Q: How can a small helical protein hold a surface that is mostly oily, built from strands and helices, yet edged with charged and polar groups? Greasy side chains must fill the oily part without leaving charges at the rim unanswered. The case here is the Nudix hydrolase NudL from Actinomycetota, paired with a 66-residue minibinder.
Target sequence: MLVPLYVQDGRLHAVFTKRGEDLRRHPGEISFPGGRQDDDESDLRLTALREAEEEIGLPREAVQLVGALQPTPTIATNYAVYPFVGLIDPGRQWTLSAREVAAVLELSLHDLRAGYQRKRLLRRGVPFRTDVYIVGDHLIWGATARMLSDLLERIHPLLDDEGAG
Starting binder: MVRLTPEQEAAARRFLESDDFDEEDFYRYLEEVFGPGSLPVRFFRIFNGPKAIEKDFLRLLLRRAR

This is the structural model for those sequences.
């Protein structure tokens, strides 16, 4: 999985994908690009770059990897997600997979941090409280929200430099 | 578009040859190349990624420097 970041007008932004609302699994779900990690590749960094290129047309040469976030277990599966952080240039046009990705979201980390809430959601009819991020009509939860929390905790000094918190 | 001096190229190659280089030495090298407080330096410090990512970056710098 790739966490693409860029700076535009002195503000940090992250890039997400939003799934189509008519999909059978996870309709409208927001995630970082490159969420399919294929065990056939020996280097998970190359997998993350290739899958992001396939999903949103982000050329792997346009990404400068700078690190990784903590591996995040998924609730529904027996595997962890390995999020790699990459720097890109702003103003990129995206080439979307028409089958899976309905939109690319480019959200400022300042707005994402301000959108933090603890909220009750339903999973299989069972309510639970969880951390979420809300920006406009976009809801980020689950593994994506956990990775975003890790990112925001690490990068908060840069966000504080952008403006008062 | 970063250009390296011959000394900076040699330093990058020494990092690539090491299995256990000190992270602070790597960050100081980046400060020399990009300047203190620059975004590459701040991001590498913040994310503290595995040495494989840091070595991939050094290989990229060497390719661009030719």
């Amino acid at each position: 999985m790739l966490v693409p970041l860029y700076v535009q007008d002195g503000r940090l932004h992250a890039v997400f994908t939003k799934r189509g609302e008519d999909l059978r699994r996870h309709p409208g779900e927001i995630s970082f690009p490159g969420g399919r990690q294929d065990d056939d590749e020996s280097d998970l960094r190359l997998t993350a770059l290739r899958e992001a290129e396939e999903e949103i047309g982000l050329p792997r040469e346009a990404v400068q990897l700078v690190g990784a976030l903590q591996p995040t277990p998924t609730i529904a599966t027996n595997y962890a997600v390995y999020p790699f952080v990459g720097l890109i240039d702003p103003g990129r046009q995206w080439t979307l997979s028409a089958r899976e990705v309905a939109a690319v979201l480019e959200l400022s980390l300042h707005d994402l941090r301000a959108g933090y809430q603890r909220k009750r959601l339903l999973r299989r009819g069972v309510p639970f409280r969880t951390d979420v991020y809300i920006v406009g009509d976009h809801l980020i939860w689950g593994a994506t929200a956990r990775m975003l929390s890790d990112l925001l905790e690490r990068i908060h000094p840069l966000l504080d430099d952008e403006g008062a918190g | 578009m970063v250009r390296l001096t011959p000394e900076q190229e040699a330093a990058a190659r020494r990092f690539l040859e090491s299995d256990d280089f000190d992270e602070e030495d790597f960050y100081r090298y980046l400060e020399e190349v990009f300047g203190p407080g620059s975004l590459p330096v701040r991001f590498f410090r913040i994310f503290n990624g595995p040495k494989a990512i840091e070595k991939d970056f050094l290989r990229l710098l060497l390719r661009r420097a030719r």

A: Take the mutations one at a time and ask what each side chain touches before and after. The structures and the binding effects are both computed, and no experiment has tested them. The starting design is the first running best.

Q: Does I53S compromise binding relative to the running best?

A: Yes, it is predicted to compromise it. I53, on the binder's helix 4, sits against the target's L65, V66, G67 and F84 and the side chain of R45. With serine, the model finds no reliable placement for the binder. A likely reason is that a small polar side chain gives this oily strand surface too little to bury. The starting design stays the running best.

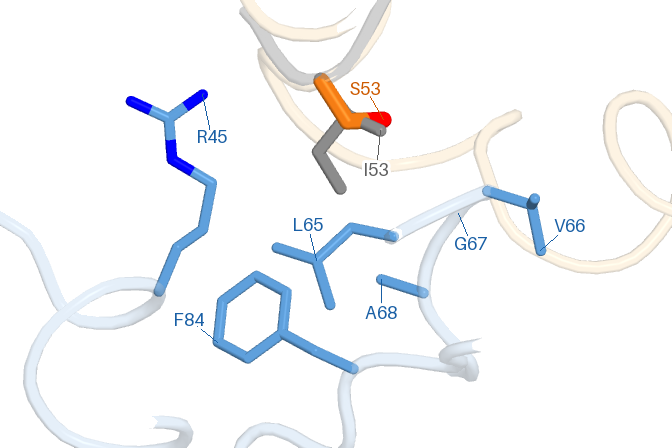
I53S, with the old side chain in gray and the new one in orange, laid onto the earlier design's pose beside the target's R45, L65, V66, G67, A68 and F84 in blue. Only one of the repeated predictions is pictured each time, with dashes for its possible hydrogen bonds; the text goes by what most predictions agree on, which may be fewer bonds.

Q: Briefly: L39E+F47V+F57H and binding?

A: Predicted to impair it, by a large margin. On helix 3, F47 reaches a broad oily group on the target: V66, G67, L69, V85, L151 and I155, plus R154. L39 only grazes the target's V7, and F57, on helix 4, lies against its Q64. The variant has no trustworthy pose. Valine probably fills less of the space that F47 occupies, and E39 brings a charge near oily residues, but the three mutations can't be separated. The running best is unchanged.

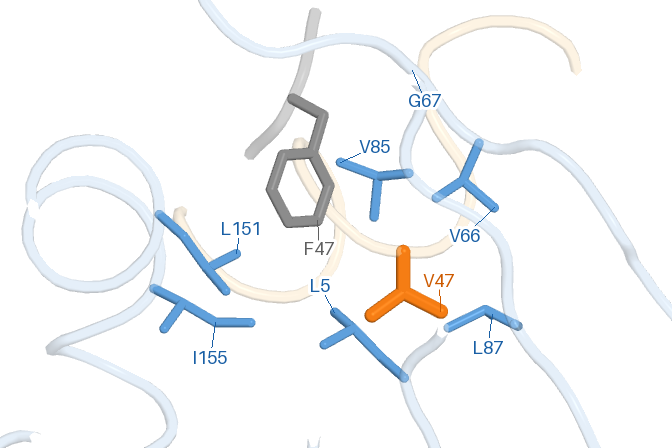
F47V laid onto the earlier design's pose, near the target's L5, V66, G67, V85, L87, L151 and I155.

Q: Would F44L make the binder better?

A: Probably, yes, and the predicted gain is large. F44, on helix 3, touches the target's V66, and L44 touches the same residue. Around it, the binder's P40 gains L87, F43 gains L5 and F47 gains A68, while F47 loses L151 and I53 loses R45. Perhaps the smaller, non-aromatic leucine lets its neighbors settle better, though these contacts don't fully account for so large a change. F44L is carried forward as the new running best.

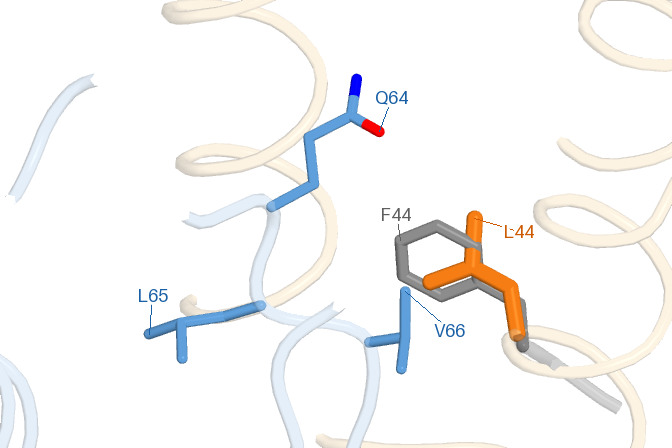
F44L beside the target's Q64, L65 and V66.

Q: What's I46D+I53K likely to do to binding?

A: Likely diminish it, severely. I46, on helix 3, contacts the target's R154 and L158; I53 covers L65, V66, G67 and F84. Both mutations put a charge where an oily side chain was, and the model no longer places the binder with confidence. Burying charge against oily residues is a plausible cost, but the pair doesn't show which mutation matters more. The variant is dropped.

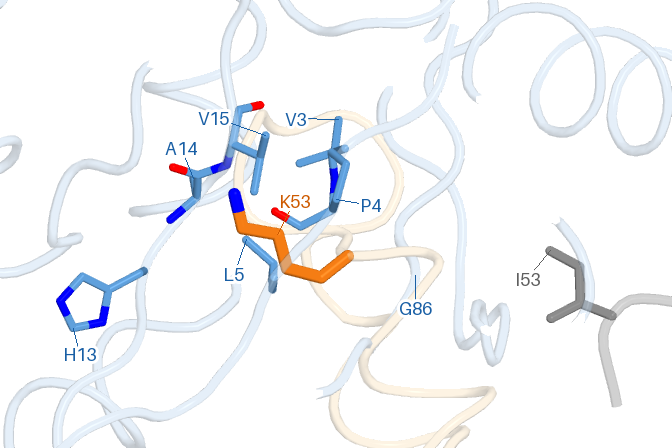
I53K laid onto the earlier design's pose, with the target's V3, P4, L5, H13, A14, V15 and G86.

Q: Does I46V+F47W+F57V compromise binding relative to the running best?

A: Yes, it is expected to compromise it badly. All three replacements are still largely oily, yet the pose becomes unreliable. F47 had been lying against the target's V66, G67, A68, L69, V85, R154 and I155, and F57 against Q64 and V66. Size may be the trouble, with tryptophan larger than phenylalanine and both valines smaller than what they replace. No single mutation can be blamed, and the running best stands.

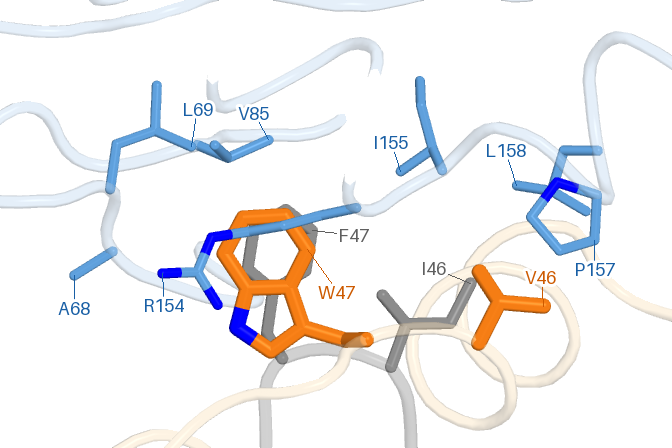
F47W and I46V near the target's A68, L69, V85, R154, I155, P157 and L158.

Q: Briefly: R42E and binding?

A: Impairs it, by a large predicted margin. R42, on helix 3, rests on the target's L158 and forms a salt bridge with its D161. Glutamate reverses the charge, so attraction to D161 would become repulsion, and the model loses confidence in any placement. This is a single mutation, so the effect belongs to position 42. R42 is kept.

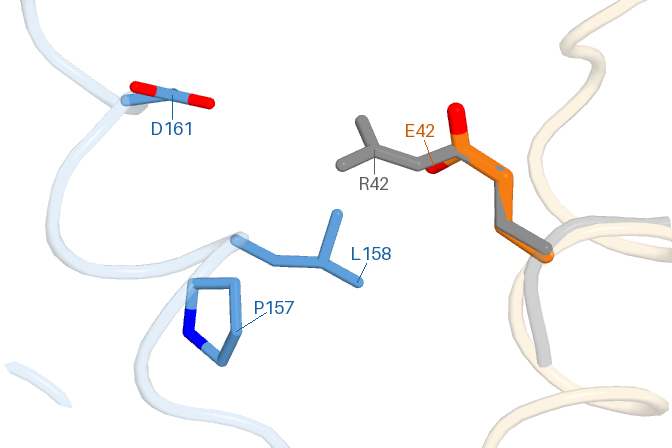
R42E beside the target's P157, L158 and D161.

Q: Would L16I+G49P make the binder better?

A: Probably, yes; it is predicted to be a plain improvement. L16, on helix 1, has no steady contact with the target, and neither does I16. G49 is in the loop before helix 4 and also touches nothing steadily, but P49 meets the target's V66 and G67, and the binder's I53 regains R45. Proline offers an oily surface that glycine lacks, which may help, though the two mutations were not separated. Both are carried into the new running best.

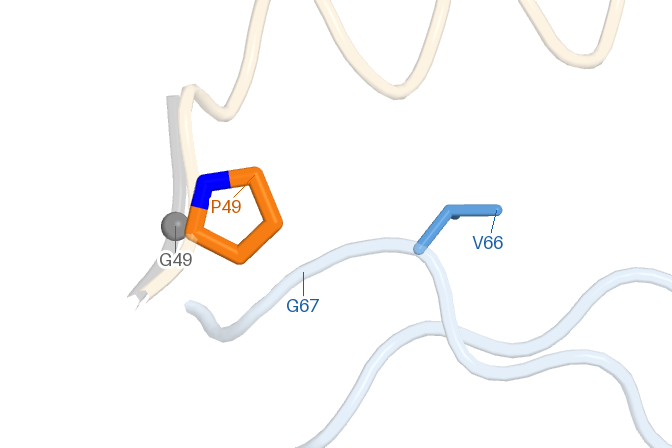
G49P beside the target's V66 and G67.

Q: What's P49Y likely to do to binding?

A: Likely diminish it, and by a lot. P49 touches the target's V66 and G67; with tyrosine there, no dependable pose remains. Tyrosine is much bulkier than proline and carries a polar hydroxyl, so it may not fit this spot. The running best keeps P49.

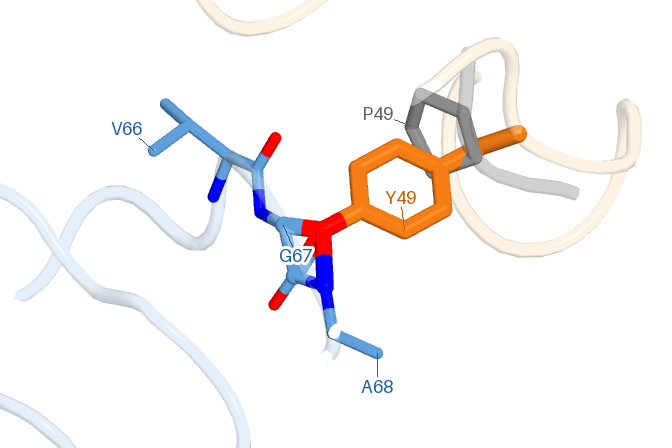
P49Y beside the target's V66, G67 and A68.

Q: Does R42V compromise binding relative to the running best?

A: Yes, it is predicted to compromise it, though less drastically than R42E did. V42 still touches the target's L158, but the salt bridge with D161 is gone, and the binder's F47 loses A68. Valine has no charge to offer D161, which probably explains the loss. R42 stays.

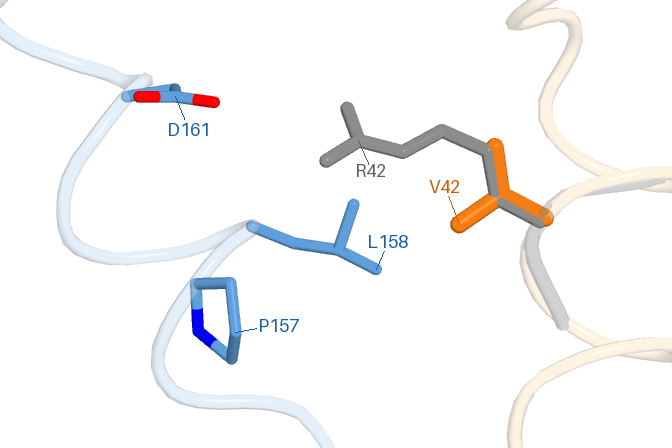
R42V beside the target's P157, L158 and D161.

Q: Briefly: F43L+R63L and binding?

A: No real effect is predicted. F43, on helix 3, touches the target's L5, L12, V66, L87 and L158. L43 keeps V66, L87 and L158, while the binder's L39 gains L87 and I46 gains I155. Residue 63, on helix 4, has no steady contact either way. Leucine is smaller but still oily, which may be why the exchange is tolerated. Neither mutation is carried forward.

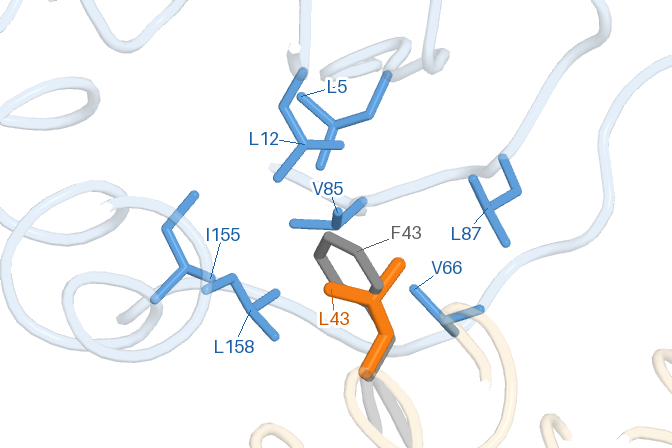
F43L near the target's L5, L12, V66, V85, L87, I155 and L158.

Q: Would N48R+E54M+L60V make the binder better?

A: Probably not; it looks unchanged. Positions 48, in the loop, and 54, on helix 4, have no steady contact before or after. L60, near the end of helix 4, touches the target's E61 and Q64; V60 keeps only Q64, while the binder's R64 gains a hydrogen bond to that same Q64. The smaller oily side chain seems tolerable here. The running best is unchanged.

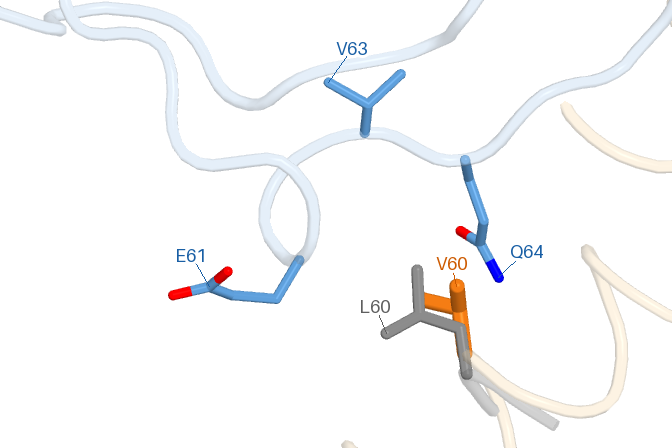
L60V beside the target's E61, V63 and Q64.

Q: What's F43L+L44F+L60P likely to do to binding?

A: Likely diminish it, by a large margin, with no convincing pose left. F43L drew no penalty alongside R63L, so suspicion falls on the other two. L44F restores the phenylalanine whose removal helped earlier, and L60P puts proline, a poor helix former, into helix 4. Which one does the harm is unresolved. The running best keeps F43, L44 and L60.

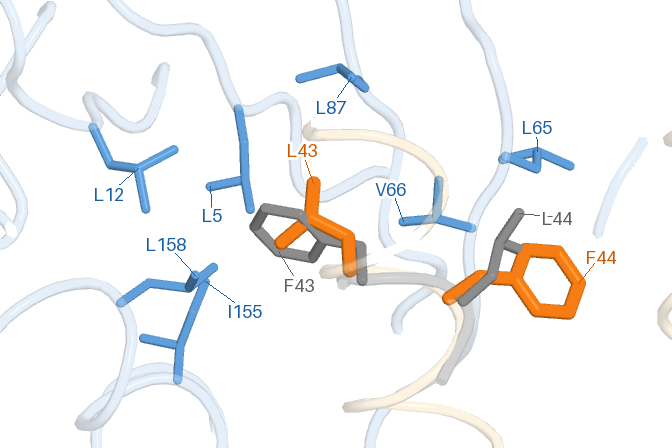
F43L and L44F near the target's L5, L12, L65, V66, L87, I155 and L158.

Q: Does M1R+F43L+E54M compromise binding relative to the running best?

A: No, it's a predicted improvement, and a plain one. R1 and M54 have no steady contact with the target. L43 again keeps V66, L87 and L158 while giving up L5 and L12; the binder's L39 gains L87, and its R64 gains a hydrogen bond to the target's Q64. Similar gains appeared in the two variants that came out level, so the contacts don't explain this result, and no single mutation earns the credit. All three are carried into the new running best.

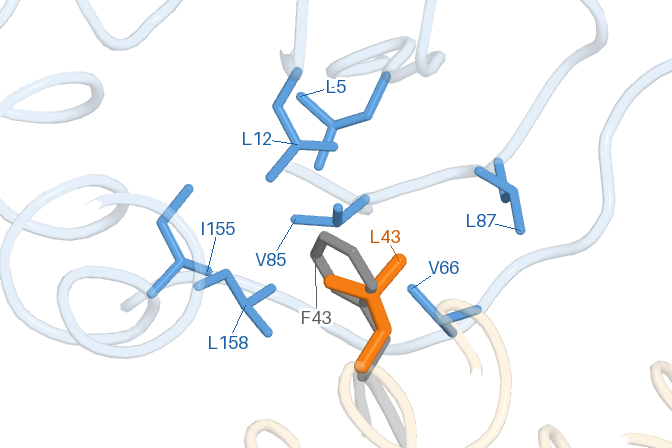
F43L near the target's L5, L12, V66, V85, L87, I155 and L158.

Q: Briefly: L44K+L60Y and binding?

A: Impairs it, and the predicted loss is large. K44 still touches the target's V66 and adds a hydrogen bond to Q64, but Y60 has only slight contact with E61 and Q64. The binder's I53 and F57 both lose V66, and R64 loses its hydrogen bond to the backbone of A62. A charged lysine suits an oily valine poorly, a likely part of the cost, though the two mutations are not separated. Both leucines stay.

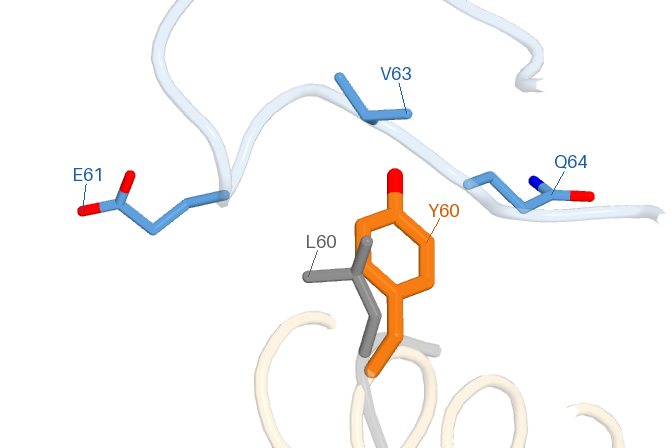
L60Y beside the target's E61, V63 and Q64.

Q: Would F57M+R64Q make the binder better?

A: Probably not; it looks far worse. R64, near the end of helix 4, hydrogen-bonds to the target's E61 and A62 backbone and to the side chain of Q64. Glutamine bonds instead to the backbone of R60 and V63. M57 trades Q64 and V66 for L65, and the binder's R42 loses L158. Glutamine is shorter and uncharged, so it may not replace arginine's reach, but F57M could share the blame. The running best is unchanged.

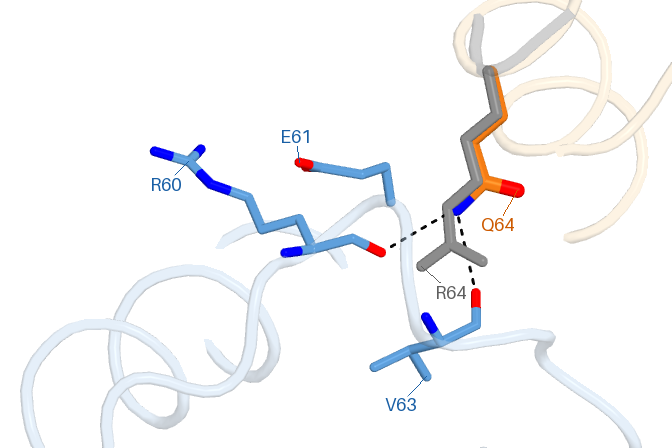
R64Q beside the target's R60, E61 and V63, with the old binder laid onto the new pose.

Q: What's L44Y+F47H likely to do to binding?

A: Likely diminish it, severely; the model gives no pose worth trusting. L44 had touched the target's V66, and F47 had covered V66, G67, A68, L69, V85, R154 and I155. Histidine is more polar than phenylalanine, a probable handicap in such oily surroundings, while tyrosine is bulkier than leucine. The effects remain joined, and neither mutation is kept.

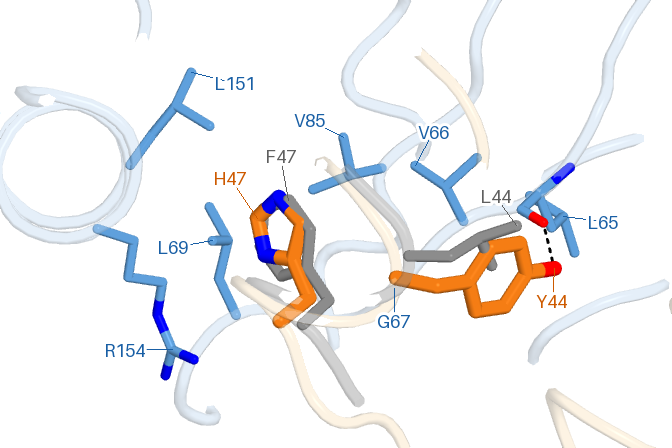
F47H and L44Y near the target's L65, V66, G67, L69, V85, L151 and R154.

Q: Does R42K compromise binding relative to the running best?

A: No, it is predicted to match it. K42 still touches the target's L158, although the modeled salt bridge with D161 is absent and the binder's F47 loses A68. Lysine keeps the positive charge, and general attraction to D161 may be enough. With no gain, R42 is retained.

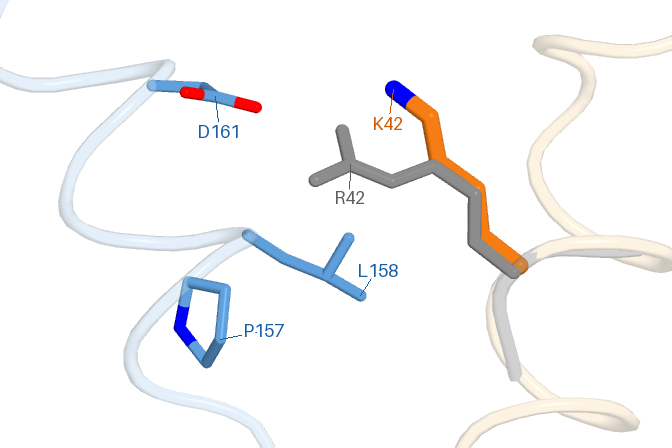
R42K beside the target's P157, L158 and D161.

Q: Briefly: A52V+F57Y+R64E and binding?

A: Impairs it, by a plain predicted margin. At the start of helix 4, V52 keeps the backbone hydrogen bond to the target's R45 and also touches that residue. Y57 keeps Q64 and V66. E64, however, loses all of R64's hydrogen bonds and has only slight contact with E61 and Q64. Its negative charge near the target's E61 is a likely problem, though the three mutations came together. The running best stands.

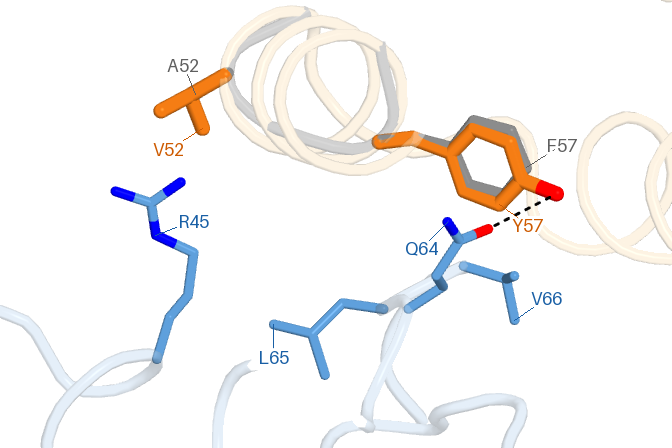
F57Y and A52V near the target's R45, Q64, L65 and V66.

Q: Which design is best overall, and what does this target want from a binder?

A: The best is the running best that has stood since M1R+F43L+E54M. It also carries F44L, L16I and G49P, and is predicted to bind far better than the starting design.
Final binder: RVRLTPEQEAAARRFIESDDFDEEDFYRYLEEVFGPGSLPVRLLRIFNPPKAIMKDFLRLLLRRAR

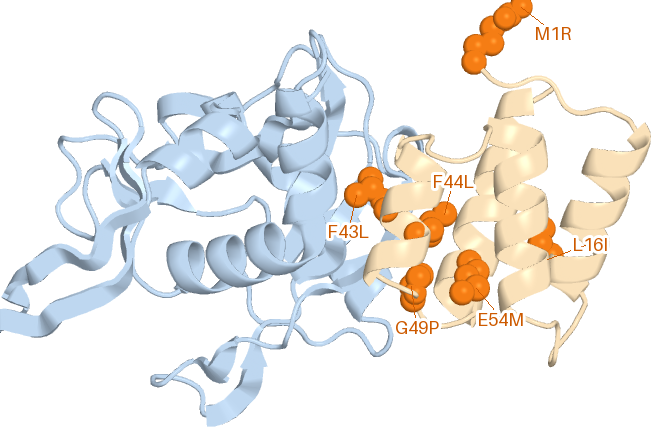
The whole final complex, with the target in pale blue, the binder in pale orange and the side chains that differ from the start as orange spheres.

The predictions favor an oily face on helix 3. F47 is its center, reaching the target's V66, L69, V85 and I155; valine, tryptophan and histidine all appeared there only in variants that lost badly, always with other mutations. Leucine is the best choice seen at 44, and it is accepted at 43. I46 and L39 add oily contact, and the variants that altered them also fell, though never through those mutations alone.

Position 42 wants a positive charge facing the target's D161: arginine or lysine holds up, valine is worse, and glutamate is much worse. On helix 4, I53 should stay oily against L65, V66 and F84. D56 pairs with the target's R45 and was never varied.

P49 looks useful in the loop, and tyrosine there is clearly disfavored. Near the end of helix 4, R64 appears valuable for its hydrogen bonds, and F57 is best left alone, though both were changed only in company. L60 seems to tolerate valine; proline and tyrosine came only in losing combinations. Above all, the predictions advise against charged or polar side chains on the oily strands, and against a negative charge facing D161.